Designing a minibinder against an Activator of Hsp90 ATPase 1 family protein

This site asks a helical binder to cover exposed aromatic and methionine side chains while accommodating the charged residues around them, many of them acidic. The target is an Activator of Hsp90 ATPase 1 family protein from Alphaproteobacteria.

Target sequence: MNVPSNYVLSITRTIKAPRPIVWRCWTEPELLKQWFCPKPWSVPEADIDLKAGGRMNIVMAGPDGERVENIGSYLEVTPLERLVFSDAYSEGFMPRPTSFMTGVVELSDDGEDKTRMTWSARHSNEDDVKKHLEMGFEAGWNAAADQLDALAQSLV

Starting binder sequence: MSELEKLKVLLRSFVAEYKISEKLKEKLERAISKASPKRFTAIQIGAFILASKILDSPTDEERRKTFEVLAKYLEELNEEAEAEQ

Computed backbone of the complex, before any changes:
């Protein structure tokens, strides 16, 4: 099934670690907090219940105490292969009054000790896609992915 | 046009799409205008995070609060860039 490409932004990376390690970095709160937000921003709190309808609540903090709360829920958890999460719902599939994107992470082997990761943002309209791209989606998500790559390697 | 000047144009356009007080608009314009290439990556990342939050905000009040955070964030980066000269 193909999602219309004008509503999707993605990055594809080779992460220098096996899929189980990359999966842990996405799904264990204490690991996710270390990479998910590009410096100088950080993740002081990550509240994860790893199941469909489980909460994925992330606090992002700027260097001088700026704080942004991101409330969301997992839609699909397929171990080692696929993670889908969205800000359209809070815990228990409770709809939120607004949403911006659904994140999709897909992992496959890329050689014996490496992972091919495609990390996508799916949007409901072209205007949100254009704003996301123009505000720095590619730079921001690649900076986070660089941090993920470094963390994952350290756990091999 | 430099990547920073492109980002300034985008930020100005983004701010213009929302109703915010004249005081906050002036504060944002000053902070954007003073943005330094020495802090380009930090500006881009912070703008990305905060713009994304604004796009996910259900009310004008939450959007305005996040614009205040953006203004302060840019001001702080500008102060850091000046201190390094």
């Amino acid at each position: 099934m193909n999602v219309p490409s004008n509503y999707v932004l993605s990055i594809t990376r080779t992460i220098k670690a096996p899929r189980p390690i990359v999966w842990r970095c996405w799904t264990e709160p204490e690991l996710l907090k270390q990479w998910f937000c590009p410096k100088p921003w950080s993740v002081p709190e990550a509240d994860i219940d790893l199941k469909a309808g489980g909460r994925m609540n992330i606090v992002m903090a700027g260097p001088d105490g700026e704080r942004v709360e991101n409330i969301g829920s997992y839609l699909e958890v397929t171990p080692l292969e696929r993670l889908v999460f969205s800000d359209a719902y809070s815990e228990g599939f409770m709809p939120r009054p607004t949403s911006f994107m659904t994140g999709v992470v897909e992992l496959s082997d890329d050689g014996e000790d490496k992972t091919r990761m495609t990390w996508s943002a799916r949007h409901s309209n072209e205007d949100d896609v254009k704003k996301h791209l123009e505000m720095g989606f590619e730079a921001g998500w690649n900076a986070a992915a660089d941090q993920l790559d470094a963390l994952a390697q350290s756990l091999v | 046009m430099s990547e920073l000047e492109k980002l300034k144009v985008l930020l100005r356009s983004f701010v213009a799409e929302y109703k915010i007080s004249e005081k906050l608009k002036e504060k944002l314009e000053r902070a954007i205008s003073k943005a330094s290439p020495k802090r380009f990556t930090a500006i881009q990342i912070g703008a990305f995070i905060l713009a994304s939050k604004i796009l996910d905000s259900p009310t004008d009040e939450e959007r305005r609060k996040t614009f205040e955070v953006l203004a302060k964030y840019l001001e702080e980066l500008n102060e850091e860039a000046e201190a390094e000269q």

All structures and binding effects here were predicted by computation, not measured. The starting binder made most of its contacts through helix 3, flanked by helices 1 and 4. Each design was built from the best design so far and compared with it.

1. Ile49Tyr was predicted to impair binding severely. In helix 3, Ile49 had rested against the target's Trp41, and with tyrosine no reliable bound arrangement emerged. The larger ring probably did not fit, although there were no new contacts to confirm this.

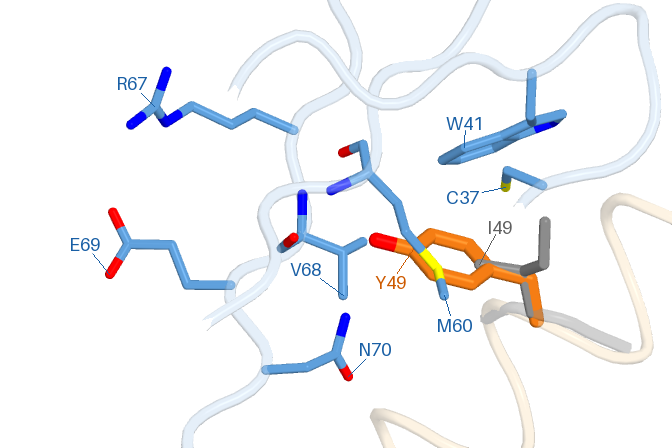
Ile49Tyr overlaid on the earlier design's pose, with the old side chain gray, the new one orange and target residues, including Trp41, Met60 and Val68, blue. Only one of the repeated predictions is pictured each time, with dashes for its possible hydrogen bonds; the text follows the consensus of the predictions, so the two can differ.

2. Leu55Asn + Asp56Gln left predicted binding about the same and was not kept. At the end of helix 3, Asn55 retained leucine's contact with target Phe100 but lost Lys131. Gln56 gave up a salt bridge to target Arg96, escaped the like charge of Asp87, and hydrogen-bonded to Asn70 and Thr98 instead of Phe100. The gains and losses may have cancelled.

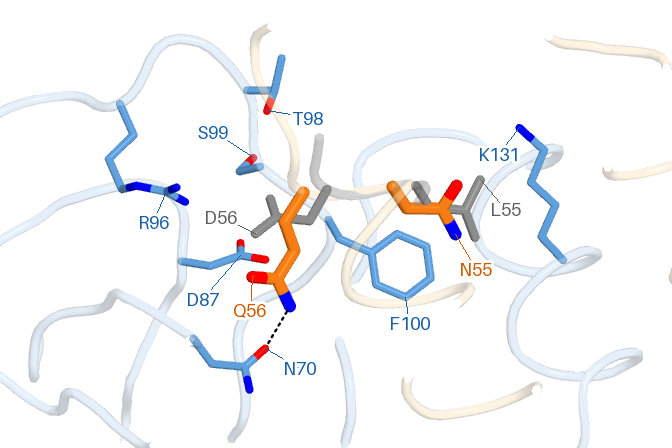
Leu55Asn + Asp56Gln among target Asn70, Asp87, Arg96, Thr98, Phe100 and Lys131.

3. Tyr73Thr was predicted to impair binding. The helix 4 tyrosine had hydrogen-bonded to target Trp41 and lain against both Trp41 and Pro63. Threonine only grazed the target, apparently too short to replace either the ring or its hydroxyl.

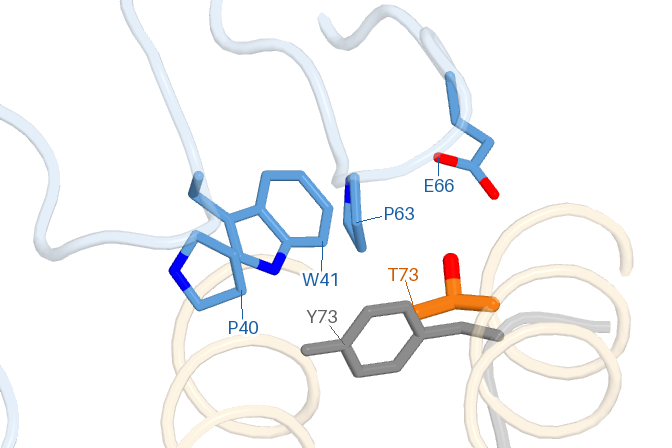
Tyr73Thr beside target Pro40, Trp41, Pro63 and Glu66.

4. Together, Glu17Leu + Gln44Met were predicted to impair binding greatly. Glu17 in helix 1 had formed a salt bridge with target Lys131, while Gln44 in helix 3 had touched target Ala139. Leucine cannot make that bridge, but the complex could not be modelled with confidence, and neither mutation can be blamed alone.

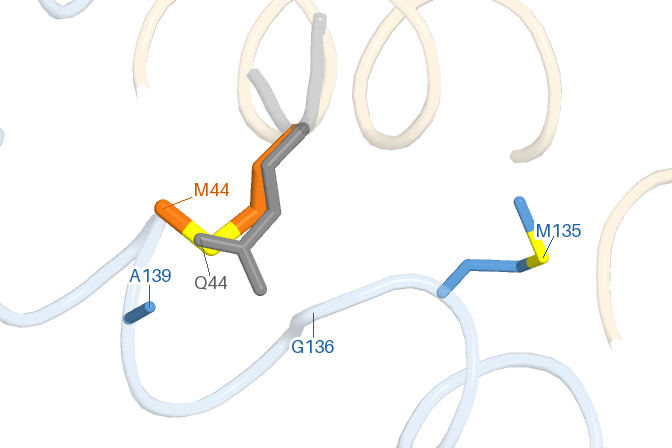
Gln44Met near target Met135, Gly136 and Ala139.

5. Phe48Tyr + Asp56Ser was predicted to improve binding greatly, and both mutations were carried forward. In the middle of helix 3, Tyr48 stayed against target His132, Met135, Gly136 and Trp141, lost Phe137 and Gly140, and added hydrogen bonds to His132 and Trp141. Ser56 made only faint contact, giving up the salt bridge to target Arg96 but removing a negative charge beside target Asp87. Elsewhere, binder Ile49 gained contact with target Met60. Either the new hydrogen bonds or the reduced repulsion could have helped.

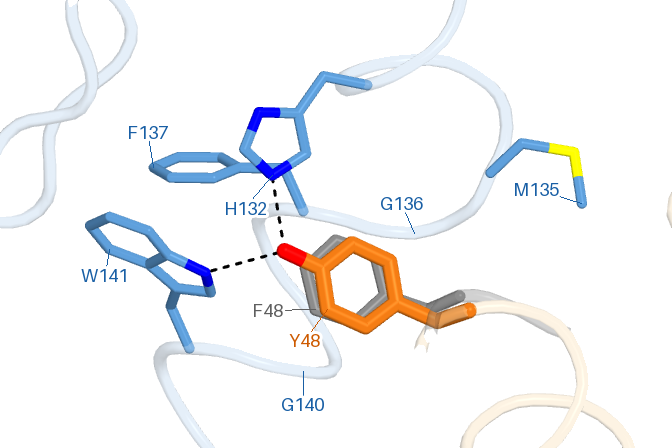
Phe48Tyr among target His132, Met135, Phe137 and Trp141.

6. Ile45Pro + Gly46Val was predicted to impair binding sharply. Pro45 still touched target Pro38, and Val46 pressed on target Trp41, which glycine had hardly reached, while binder Ala42 lost target Pro40. These contacts do little to explain so large an effect. Proline may have distorted helix 3, or valine may have crowded a close approach.

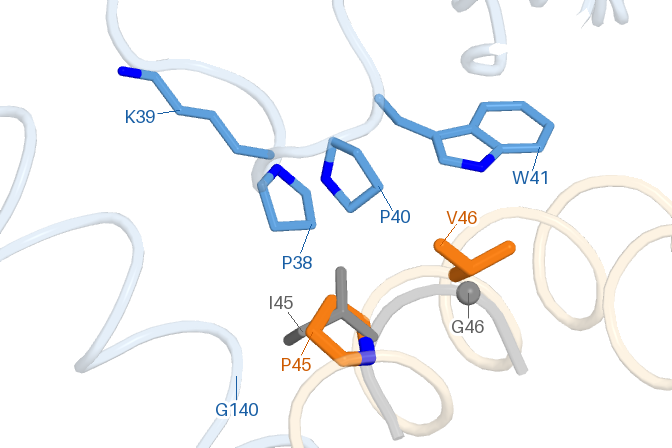
Ile45Pro + Gly46Val beside target Pro38, Pro40 and Trp41.

7. Glu76Lys made no appreciable difference to predicted binding, so glutamate stayed. The helix 4 mutation removed a like charge near target Asp64, but lysine merely touched that residue without forming a salt bridge. Charge seemed to matter little at this position.

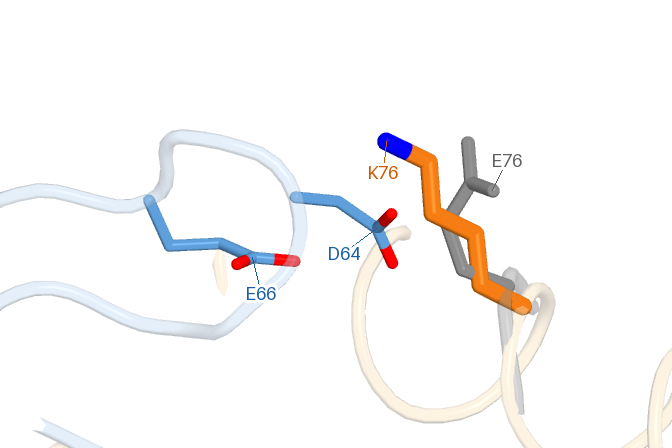
Glu76Lys near target Asp64 and Glu66.

8. The pair Ser56His + Val69Thr was predicted to impair binding. Where serine had sat loosely, His56 lay against target Ser99 and Phe100 and made backbone-mediated hydrogen bonds with Thr98 and Ser99. In helix 4, Thr69 kept valine's contact with target Glu66. The contacts alone do not account for the loss, though fitting a bulky polar ring against this loop may have carried a cost.

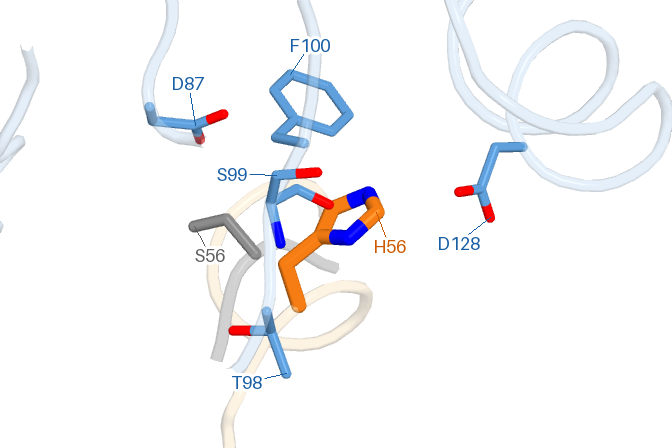
Ser56His beside target Asp87, Thr98, Ser99 and Phe100.

9. Glu80Lys was predicted to improve binding and became part of the best design so far. Glu80, in helix 4, had placed a negative charge near target Asp64, and lysine turned that repulsion into a salt bridge. The same mutation one turn earlier, at position 76, had formed no bridge, which suggests that geometry determined whether the reversal paid off.

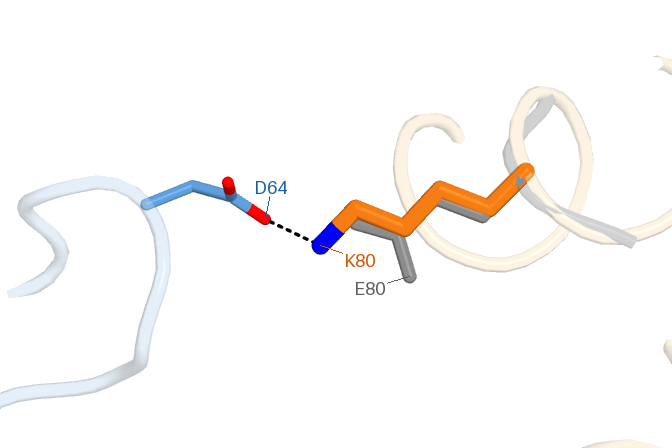
Glu80Lys with target Asp64.

10. With Glu17Gln + Lys53Phe, predicted binding was severely impaired. Gln17 reduced the salt bridge with target Lys131 to a hydrogen bond. In helix 3, Phe53 spread over target Val68, Glu69 and Asn70 but lacked lysine's hydrogen bond to the Glu69 backbone, and binder Ile49 lost target Met60. Added surface apparently did not repay the weakened polar interactions, though the two mutations' shares are unknown.

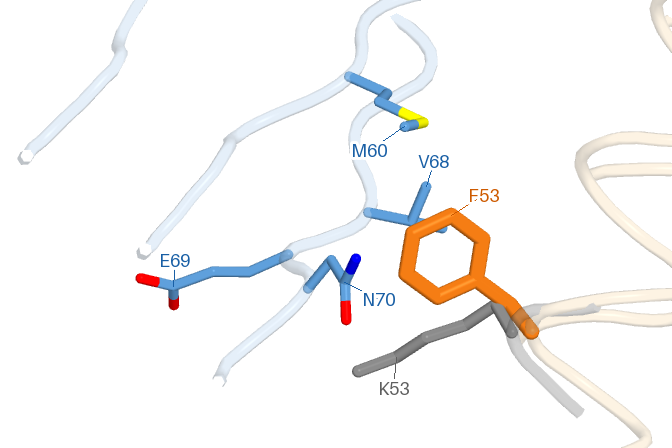
Lys53Phe beside target Met60, Val68, Glu69 and Asn70.

11. Ala51Leu was predicted to improve binding and was kept. Alanine had already touched target Met135 from helix 3, and with leucine there, binder Leu10 and Leu55 also met that methionine. Binder Ile45 gained target Trp41, while Tyr48 lost some packing but held its hydrogen bonds. Fuller burial of the nonpolar Met135 side chain is the likely explanation.

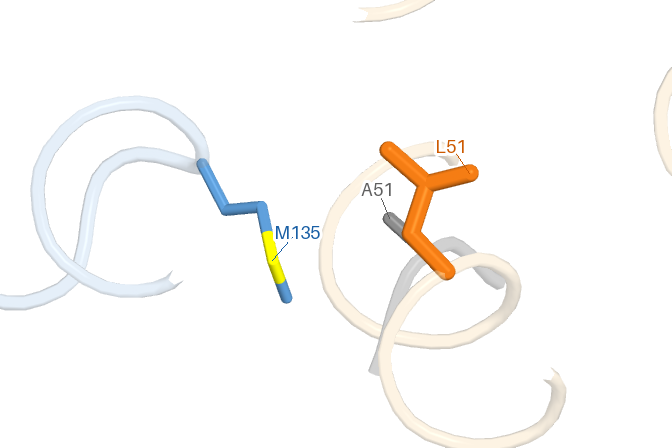
Ala51Leu with target Met135.

12. Tyr48Phe was predicted to impair binding. Phenylalanine sat against target His132, Met135 and Trp141 but could not make tyrosine's hydrogen bonds to His132 and Trp141. Because only the hydroxyl was removed, this design supports a role for it in the gain of design 5, without settling what Ser56 contributed.

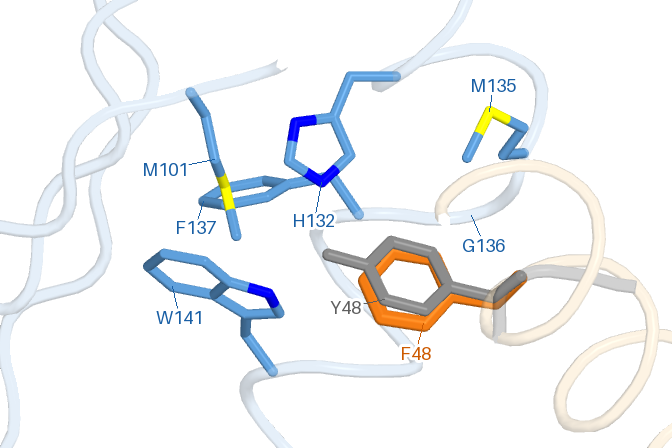
Tyr48Phe among target His132, Met135 and Trp141.

13. Combining Lys53Trp + Leu55Ile was predicted to impair binding. Trp53 preserved the hydrogen bond to the target's Glu69 backbone and extended to Met60 and Asn70. Ile55 kept target Phe100 and Lys131 but lost Met135. Uncovering the methionine or adding bulk against the target's strand could each have been responsible.

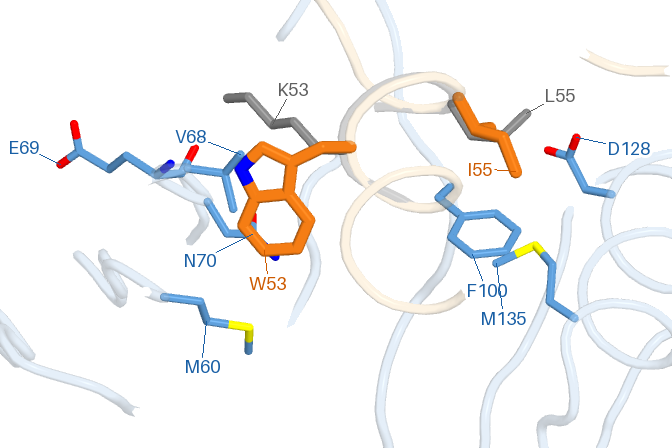
Lys53Trp + Leu55Ile near target Met60, Val68, Glu69, Asn70, Phe100 and Met135.

14. Lys53Asn was predicted to leave binding essentially unchanged, and lysine remained. Asparagine kept the contact with target Val68 and the bond to the Glu69 backbone, and added a hydrogen bond to Asn70, while binder Leu55 lost target Lys131. A positive charge therefore seemed unnecessary at position 53.

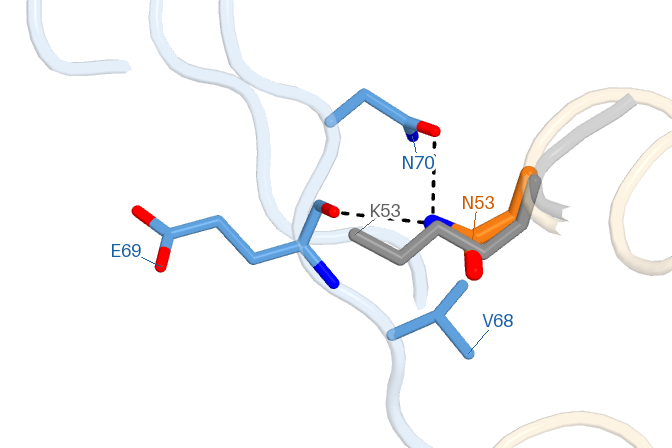
Lys53Asn beside target Val68, Glu69 and Asn70.

15. After Lys80Arg, predicted binding was about the same, and the mutation was not adopted. Arginine formed a salt bridge with target Asp64 just as lysine had, suggesting that either cation could serve.

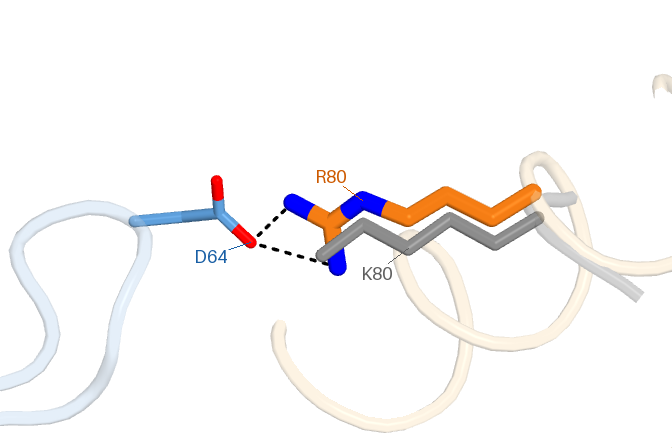
Lys80Arg with target Asp64.

16. Val69Thr had no clear effect on predicted binding, so valine stayed. These similarly shaped side chains both touched target Glu66. That points to Ser56His as the likelier cause of the loss in design 8, although the surrounding sequence had since changed.

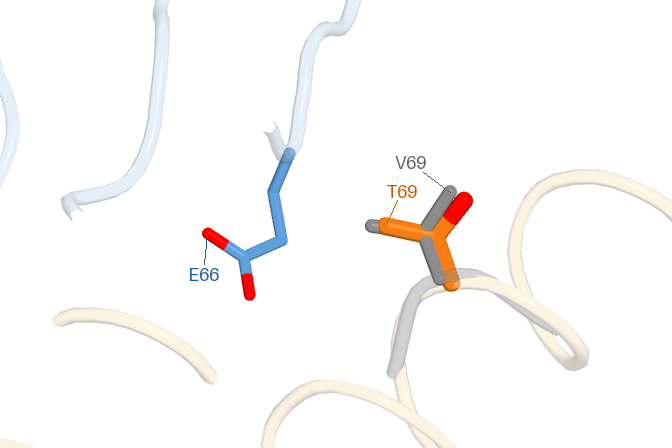
Val69Thr with target Glu66.

The best design overall was design 11, which carried Phe48Tyr + Ala51Leu + Asp56Ser + Glu80Lys. It was predicted to bind far better than the start, and its interface was modelled with confidence. In that model, binder Ser56 hydrogen-bonded to target Asp87 and Arg96.

Final binder sequence: MSELEKLKVLLRSFVAEYKISEKLKEKLERAISKASPKRFTAIQIGAYILLSKILSSPTDEERRKTFEVLAKYLEELNEKAEAEQ

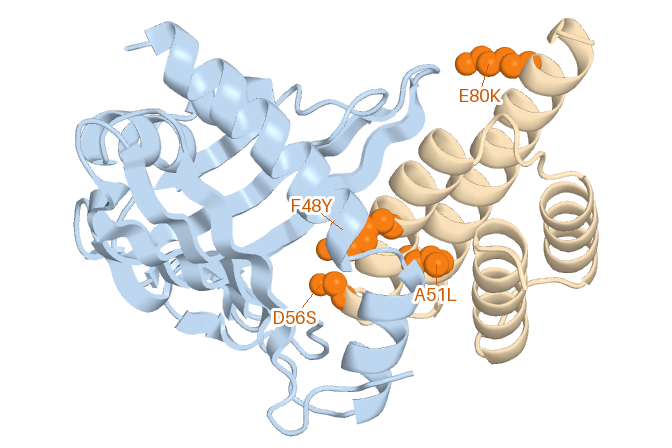
The whole final complex, with the target pale blue, the binder pale orange and the side chains that differ from the start shown as orange spheres.

For this target, the predictions favored an interface centered on helix 3, with tyrosine at 48 to hydrogen-bond to target His132 and Trp141, and leucine at 51 to cover target Met135 alongside binder Leu10 and Leu55. The target's Trp41 was better served by binder Ile49 and Tyr73 than by the replacements tried, and its Asp64 called for lysine or arginine at binder position 80. Serine suited position 56, lysine or asparagine suited 53, and positions 69 and 76 tolerated the mutations tested.

The predictions argued against tyrosine at 49, shortening 73 to threonine and removing the hydroxyl at 48. Histidine at 56, aromatics at 53, replacing Glu17, and proline at 45 with valine at 46 also looked best avoided, although that evidence came only from paired mutations.